Interviewer: The target is a DUF4286 domain-containing protein from Sporocytophaga, and the binder is a nanobody, numbered sequentially along its chain.

Target: MIIYNLTLVSLPEIQTKVLSEIKSNYIPALQKNKHGLNHKVMKVLSGEGNESTFALQVSFESQDNYISFIDTYEYILIEEIQKKFPNQVMPFATLLEEL

Starting design: QVQLVESGGGLVQPGGSLRLSCAASGFTLRRYDMGWFRQDPGKEREFVAALRKYTDISAYADSVKGRFTISRDNAKNTLYLQMNNPKPEDTAVYYCARILSYHNPYDPKYVVYWGQGTQVTVSS

Structure prediction before any mutation:
């Protein structure tokens, strides 16, 4: 299992709006375009600086499915976030393998 | 078609410099984590350097820190490895690579695409 973990670091004053966009737009768009098997949003609870930080996790069955997502959709997702929240949200992607 | 073509290898003297180039086609290089690996005959490919997508953030193997610099030119869709003060231990075939993740760049099993390689020989 490959997990695309997108960390969204946002200004505290917009965190409710960011969460709303994740749930109402980003996750549904991933589902509609059939990217990933599972979609989760989590709040990062470490320290005060992390109160406005969310993690969007998208699971893939294989490395090939992840590569297809990167080639075809990830840049659209990143650009959509940056357009909606200019200079307000910093996206940071990490890739995980379930052992 | 994804393609990575290395050039600029050759013979270099210790303390000199050499710049390796990797021309990328079939994808926009800036959108992907990239790396350089190297291989001695009969050994596994080892990590040299990585460059994080969208940024100039880079990581290096301890053996090359302070001597080698990874960079890219987005207009030319080309990745570089500047090799300053090379040592005989740096003699290897050097490979450009598109990697799965900048945060685990070390393991060659997570390389998505390899270049063909370019030989670098540092005279002893």

How does it sit?

Designer: The binder's R31, Y32, K53, R98 and V112 meet a helical stretch of the target, I67 through Y75. Its R52 and H103 rest against a target strand around F92, and its L100 spans helix and strand. Every structure and outcome here is computed, not measured. Each mutant is compared with the reference, the best design so far.

Interviewer: The binder's Y32, in CDR1, lies against target I70 and hydrogen-bonds to D71. Does Y32D improve complementarity?

Designer: No, predicted binding worsens, and the mutant has no reliable pose. Aspartate probably clashes in charge with target D71 while offering I70 little nonpolar surface.

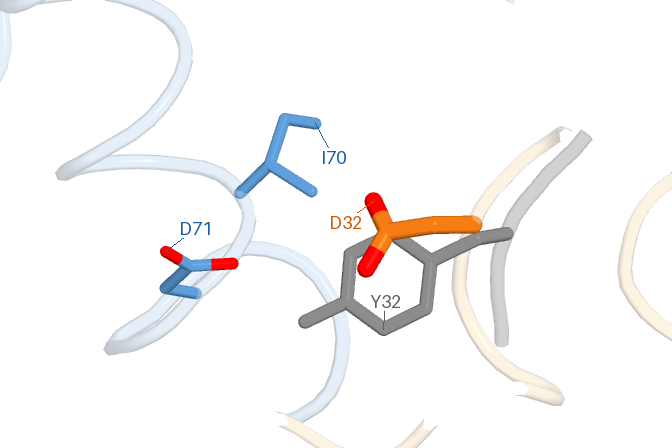
Y32D beside target I70 and D71, with the old side chain gray, the new one orange and target residues blue. Dashes in these pictures mark polar contacts in a single prediction; the description keeps to bonds found in a majority of the models.

Interviewer: R52, in CDR2, leans on target F92. Is R52E a neutral change?

Designer: Yes, it's predicted to be about neutral. Glutamate makes no lasting contact, which suggests the arginine's packing contributes little. R52 stays.

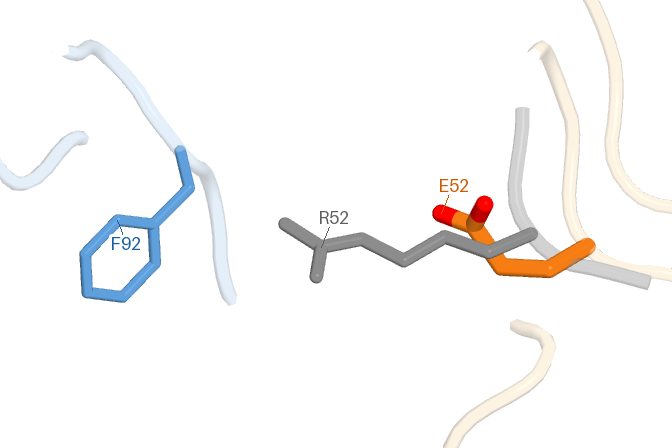
R52E near target F92.

Interviewer: L100, in CDR3, nestles against target Q63, Y66 and L95. Can I order L100F without worrying about losing binding?

Designer: No, binding is expected to drop. No dependable pose emerges; the rigid ring may be too bulky for this space between helix and strand.

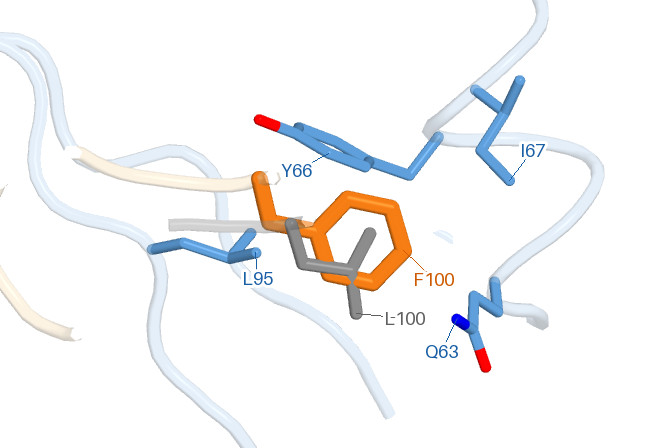
L100F among target Q63, Y66, I67 and L95.

Interviewer: Back to Y32 and its contacts with target I70 and D71. Is Y32V harmful or helpful?

Designer: Helpful, the prediction says, and it becomes the reference. Valine only grazes those residues, and the binder's H103 loses its contact with target T94, so the contacts don't explain the gain. A compact nonpolar group may simply sit more easily here.

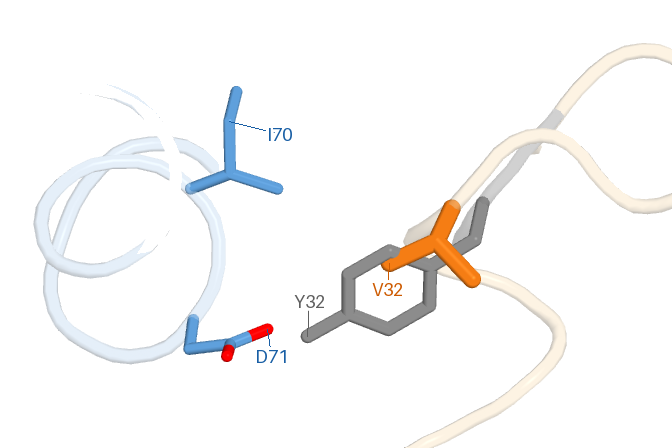
Y32V beside target I70 and D71.

Interviewer: In CDR3, R98 forms a salt bridge with target D71, and Y110 hydrogen-bonds to target E97. If I drop R98S+Y110L from the panel, am I missing a better binder?

Designer: No, drop it; predicted binding declines sharply, with no trustworthy pose. Serine can't supply the charge and leucine can't make the hydrogen bond, but I can't apportion the blame.

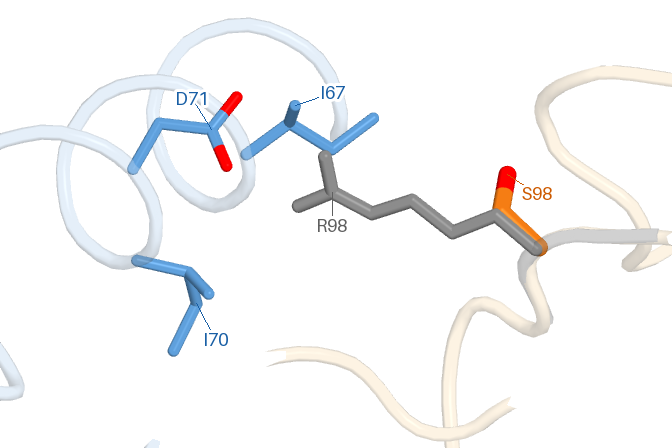
R98S laid onto the earlier design's pose, with target I67, I70 and D71.

Interviewer: R52 rests on target F92, while Y54, also in CDR2, brushes target E74 and Y75. Is binding better with R52P+Y54V?

Designer: No, it's predicted to be worse. Neither new residue keeps a steady contact, and the binder's K53 loses its salt bridge to target E74. Either mutation might reshape the loop between them.

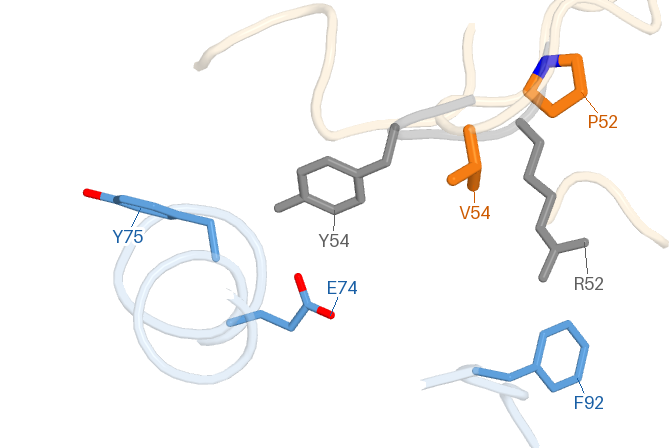
R52P+Y54V with target E74, Y75 and F92.

Interviewer: R31, in CDR1, lies against target Y75. Does R31D make a better fit?

Designer: No, modelled binding worsens greatly, and the pose becomes uncertain. The target helix carries D71, E74 and E79, so it plausibly repels another negative charge.

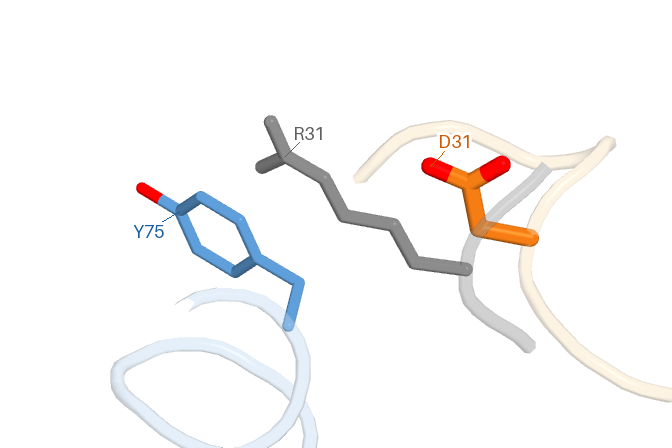
R31D near target Y75.

Interviewer: K53, in CDR2, pairs with target E74, and S101, in CDR3, touches target L95. Is K53R+S101N neutral?

Designer: No, it's predicted to be strongly beneficial, and it's the new reference. Both contacts persist. The binder's Y54 now packs against target Y75 and hydrogen-bonds to its backbone, and L100 reaches target I67, although Y110 lets go of target E97. The loops seem to seat more snugly, but this mutant can't tell us which mutation is responsible.

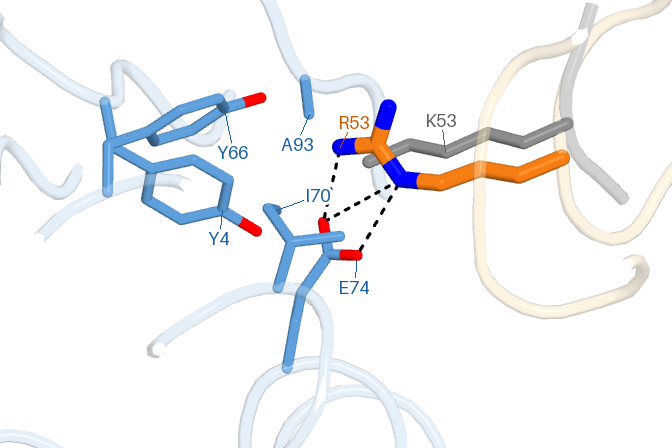
K53R with target Y4, Y66, I70, E74 and A93.

Interviewer: The new N101 sits against target L95. Is N101P safe to order?

Designer: No, the model says binding likely drops. The pose shifts, with proline against target Y66 and I70. The binder's R31 and Y54 gain contacts with target E79, and Y54 with I78, but Y54 loses its hydrogen bonds to target E74 and Y75, and R52 leaves target F92. Proline's constrained backbone may force a poorer seating.

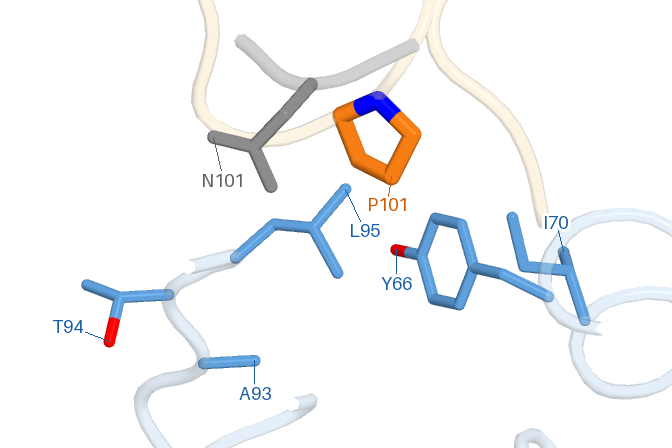
N101P with target Y66, I70, A93, T94 and L95.

Interviewer: Y54 hydrogen-bonds to target E74 and the Y75 backbone, and also packs against Y75. Does Y54M harm or help?

Designer: It's predicted to help, so the reference takes it. Methionine lies against target Y75 and E79. The binder's R52 leaves target F92, but R30 gains a salt bridge to target E79, and R31 hydrogen-bonds to target Y75 and the D71 backbone. A flexible side chain may let CDR1 settle closer.

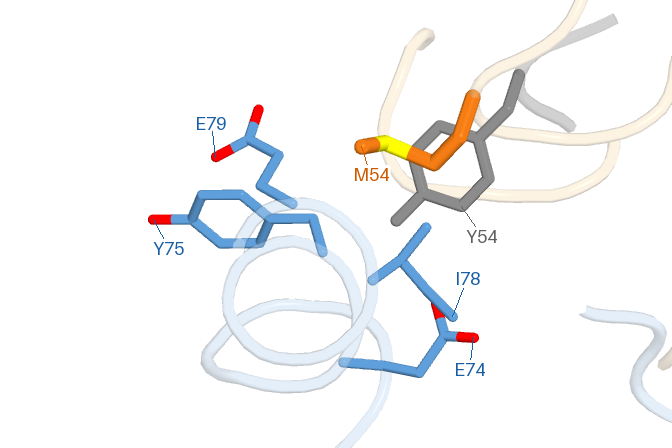
Y54M with target E74, Y75, I78 and E79.

Interviewer: V32 now contacts target I70, and H103, in CDR3, covers target F92 and T94. Would skipping V32I+H103F cost me a better binder?

Designer: No, predicted binding is about the same, so neither is kept. Isoleucine just skims target I70 and D71. Phenylalanine adds target A93, whose backbone also hydrogen-bonds to the binder's N101. Both swaps may be tolerated, or their effects may cancel.

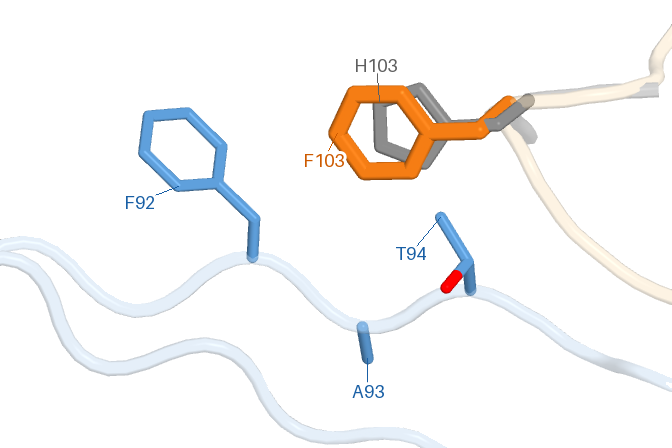
H103F with target F92, A93 and T94.

Interviewer: R53 packs against target I70 as well as pairing with E74, and N101 touches target L95. Does R53L+N101I bind better?

Designer: No, it's computed to be far worse, without a credible pose. Leucine can't form the salt bridge, a plausible cause, though isoleucine could contribute too.

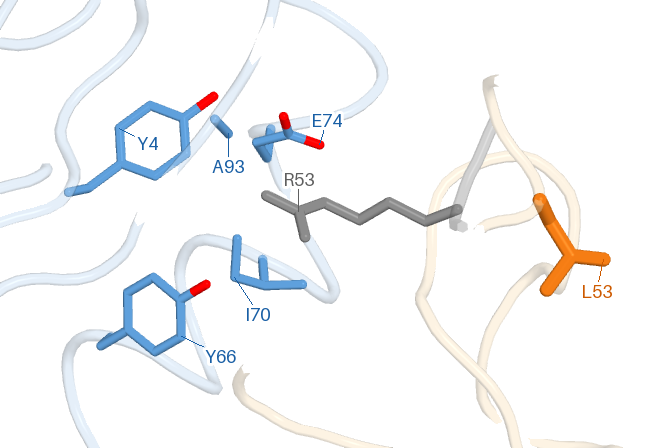
R53L with target Y4, Y66, I70, E74 and A93.

Interviewer: Take R53 alone, with those same contacts to target I70 and E74. Does R53K improve complementarity?

Designer: No, predicted binding worsens greatly. Lysine keeps the salt bridge but loses I70. The binder's R30 also loses target E79, and R31 and R52 lose hydrogen bonds to the backbones of target D71 and P91. Charge alone seems insufficient; arginine's reach and flat tip may hold both loops in place. That suggests K53R mattered in the earlier pair.

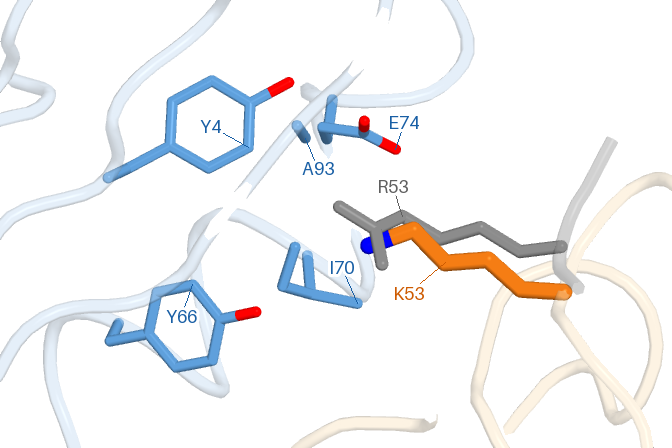
R53K with target Y4, Y66, I70, E74 and A93.

Interviewer: R31 packs against target Y75 and hydrogen-bonds to it and the D71 backbone. Is R31I neutral?

Designer: Yes, neutral in the prediction, and R31 stays. Isoleucine packs against both residues without hydrogen bonds. Nonpolar contact apparently suffices, which points to aspartate's charge as the earlier problem.

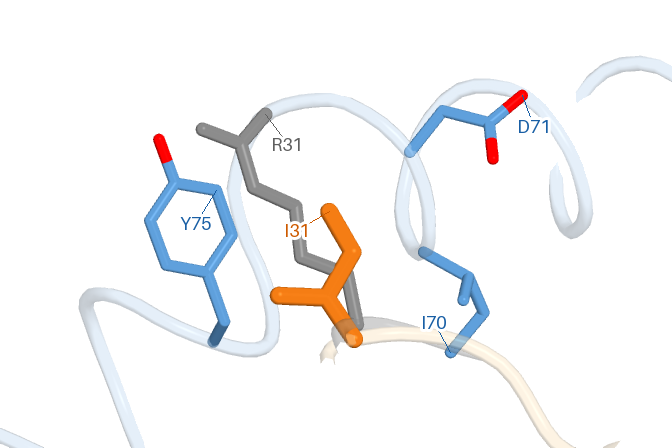
R31I with target I70, D71 and Y75.

Interviewer: H103 still covers target F92 and T94. Can I order H103I without losing binding?

Designer: Yes, predicted binding holds steady, leaving the reference unchanged. Isoleucine touches the same pair, so this patch of strand seems to need cover more than any particular ring.

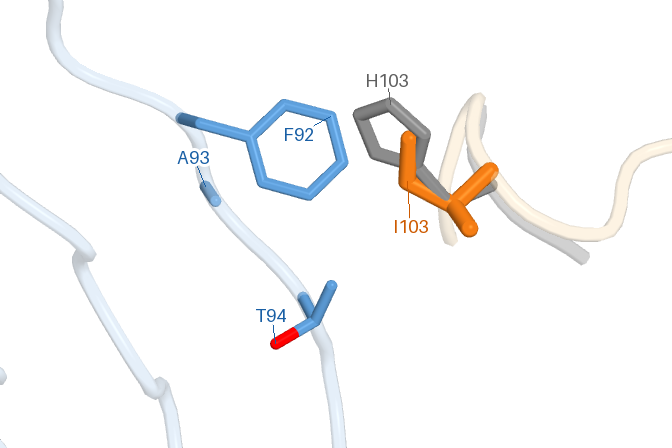
H103I with target F92, A93 and T94.

Interviewer: R98 has its salt bridge to target D71. Is R98K harmful or helpful?

Designer: Harmful, by prediction. The bridge survives, but the binder's R31 loses its hydrogen bond to that aspartate's backbone. Arginine's broader charged group may position the binder more precisely.

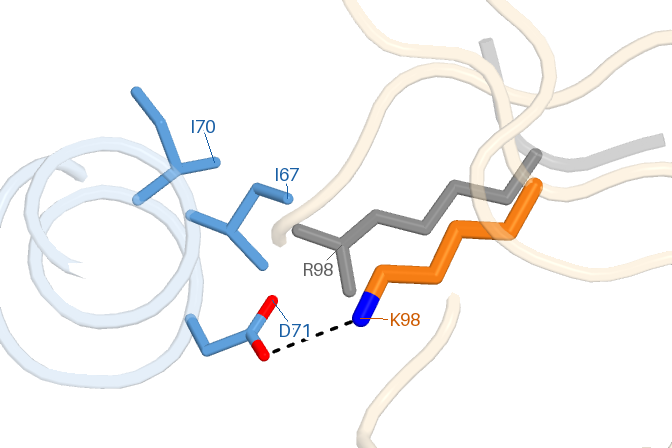
R98K with target I67, I70 and D71.

Interviewer: L100 now contacts target Q63, Y66, I67 and L95. I'm tempted to drop L100S. Would I miss a better binder?

Designer: No, drop it; expected binding falls steeply, and no convincing pose remains. Small, polar serine probably leaves this mostly nonpolar site unfilled. Together with phenylalanine's result, that suggests a preference for leucine's size and shape.

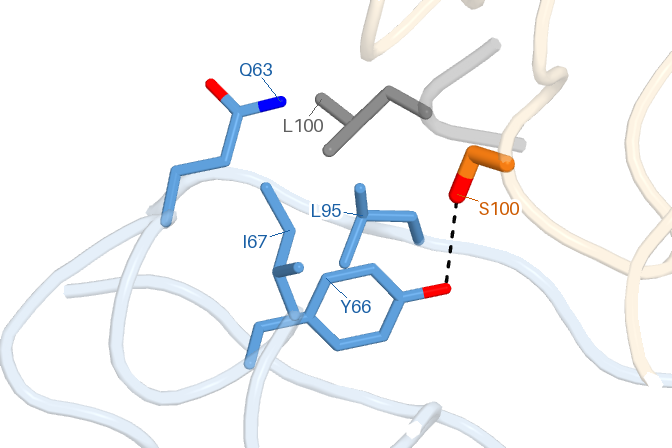
L100S among target Q63, Y66, I67 and L95.

Interviewer: Return to R31, on target Y75 and the D71 backbone. Is binding better with R31V?

Designer: No, it's predicted to be about the same, so arginine remains. Valine keeps only the packing against Y75, again suggesting the hydrogen bonds are optional.

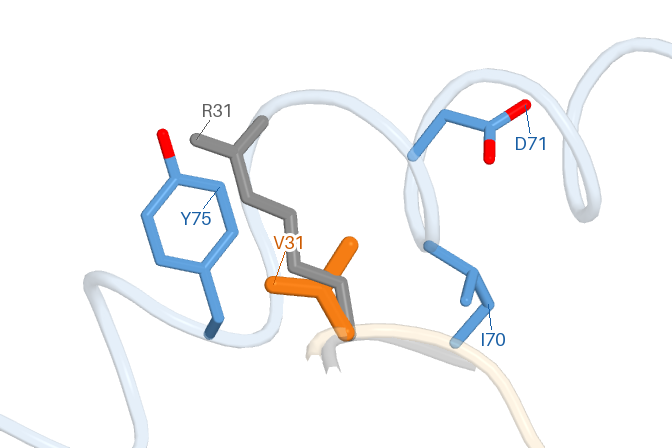
R31V with target I70, D71 and Y75.

Interviewer: R53 engages target I70 and E74, and R98 pairs with target D71. Does R53K+R98Q improve the fit?

Designer: No, modelled binding is far worse, with no reliable pose. R53K was already very costly alone, so glutamine's share is unclear, though it would give up the charge pairing with D71.

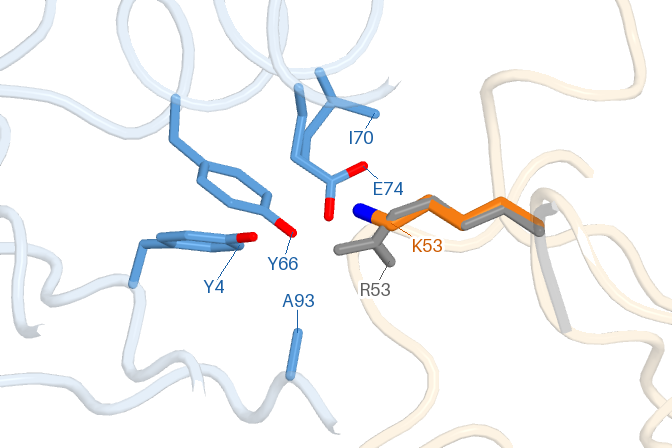
R53K laid onto the earlier design's pose, with target Y4, Y66, I70, E74 and A93.

Interviewer: Which design comes out best overall?

Designer: The one carrying Y32V+K53R+Y54M+S101N. It's predicted to bind far better than the start, and its interface is modelled with confidence.

Final design: QVQLVESGGGLVQPGGSLRLSCAASGFTLRRVDMGWFRQDPGKEREFVAALRRMTDISAYADSVKGRFTISRDNAKNTLYLQMNNPKPEDTAVYYCARILNYHNPYDPKYVVYWGQGTQVTVSS

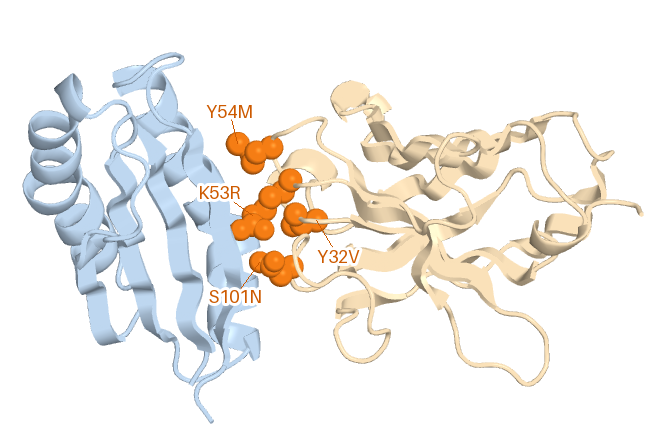
The final complex, with the target pale blue, the binder pale orange and side chains that differ from the start as orange spheres.

Interviewer: So what does this target want from a binder?

Designer: The predictions favor arginines at binder positions 53 and 98, facing target E74 and D71, and leucine at 100, between the target's helix and L95. They also favor a compact nonpolar residue at 32, by target I70, and methionine at 54, against target Y75 and E79. Asparagine at 101 is kept, though its advantage over serine is never isolated.

Other binder positions look more forgiving: 31 accepts arginine, isoleucine or valine, 103 accepts histidine or isoleucine, and 52 tolerates glutamate in the starting design. The predictions argue against aspartate at 31 or 32 beside the acidic helix, lysine in place of either key arginine, phenylalanine or serine at 100, and proline at 101.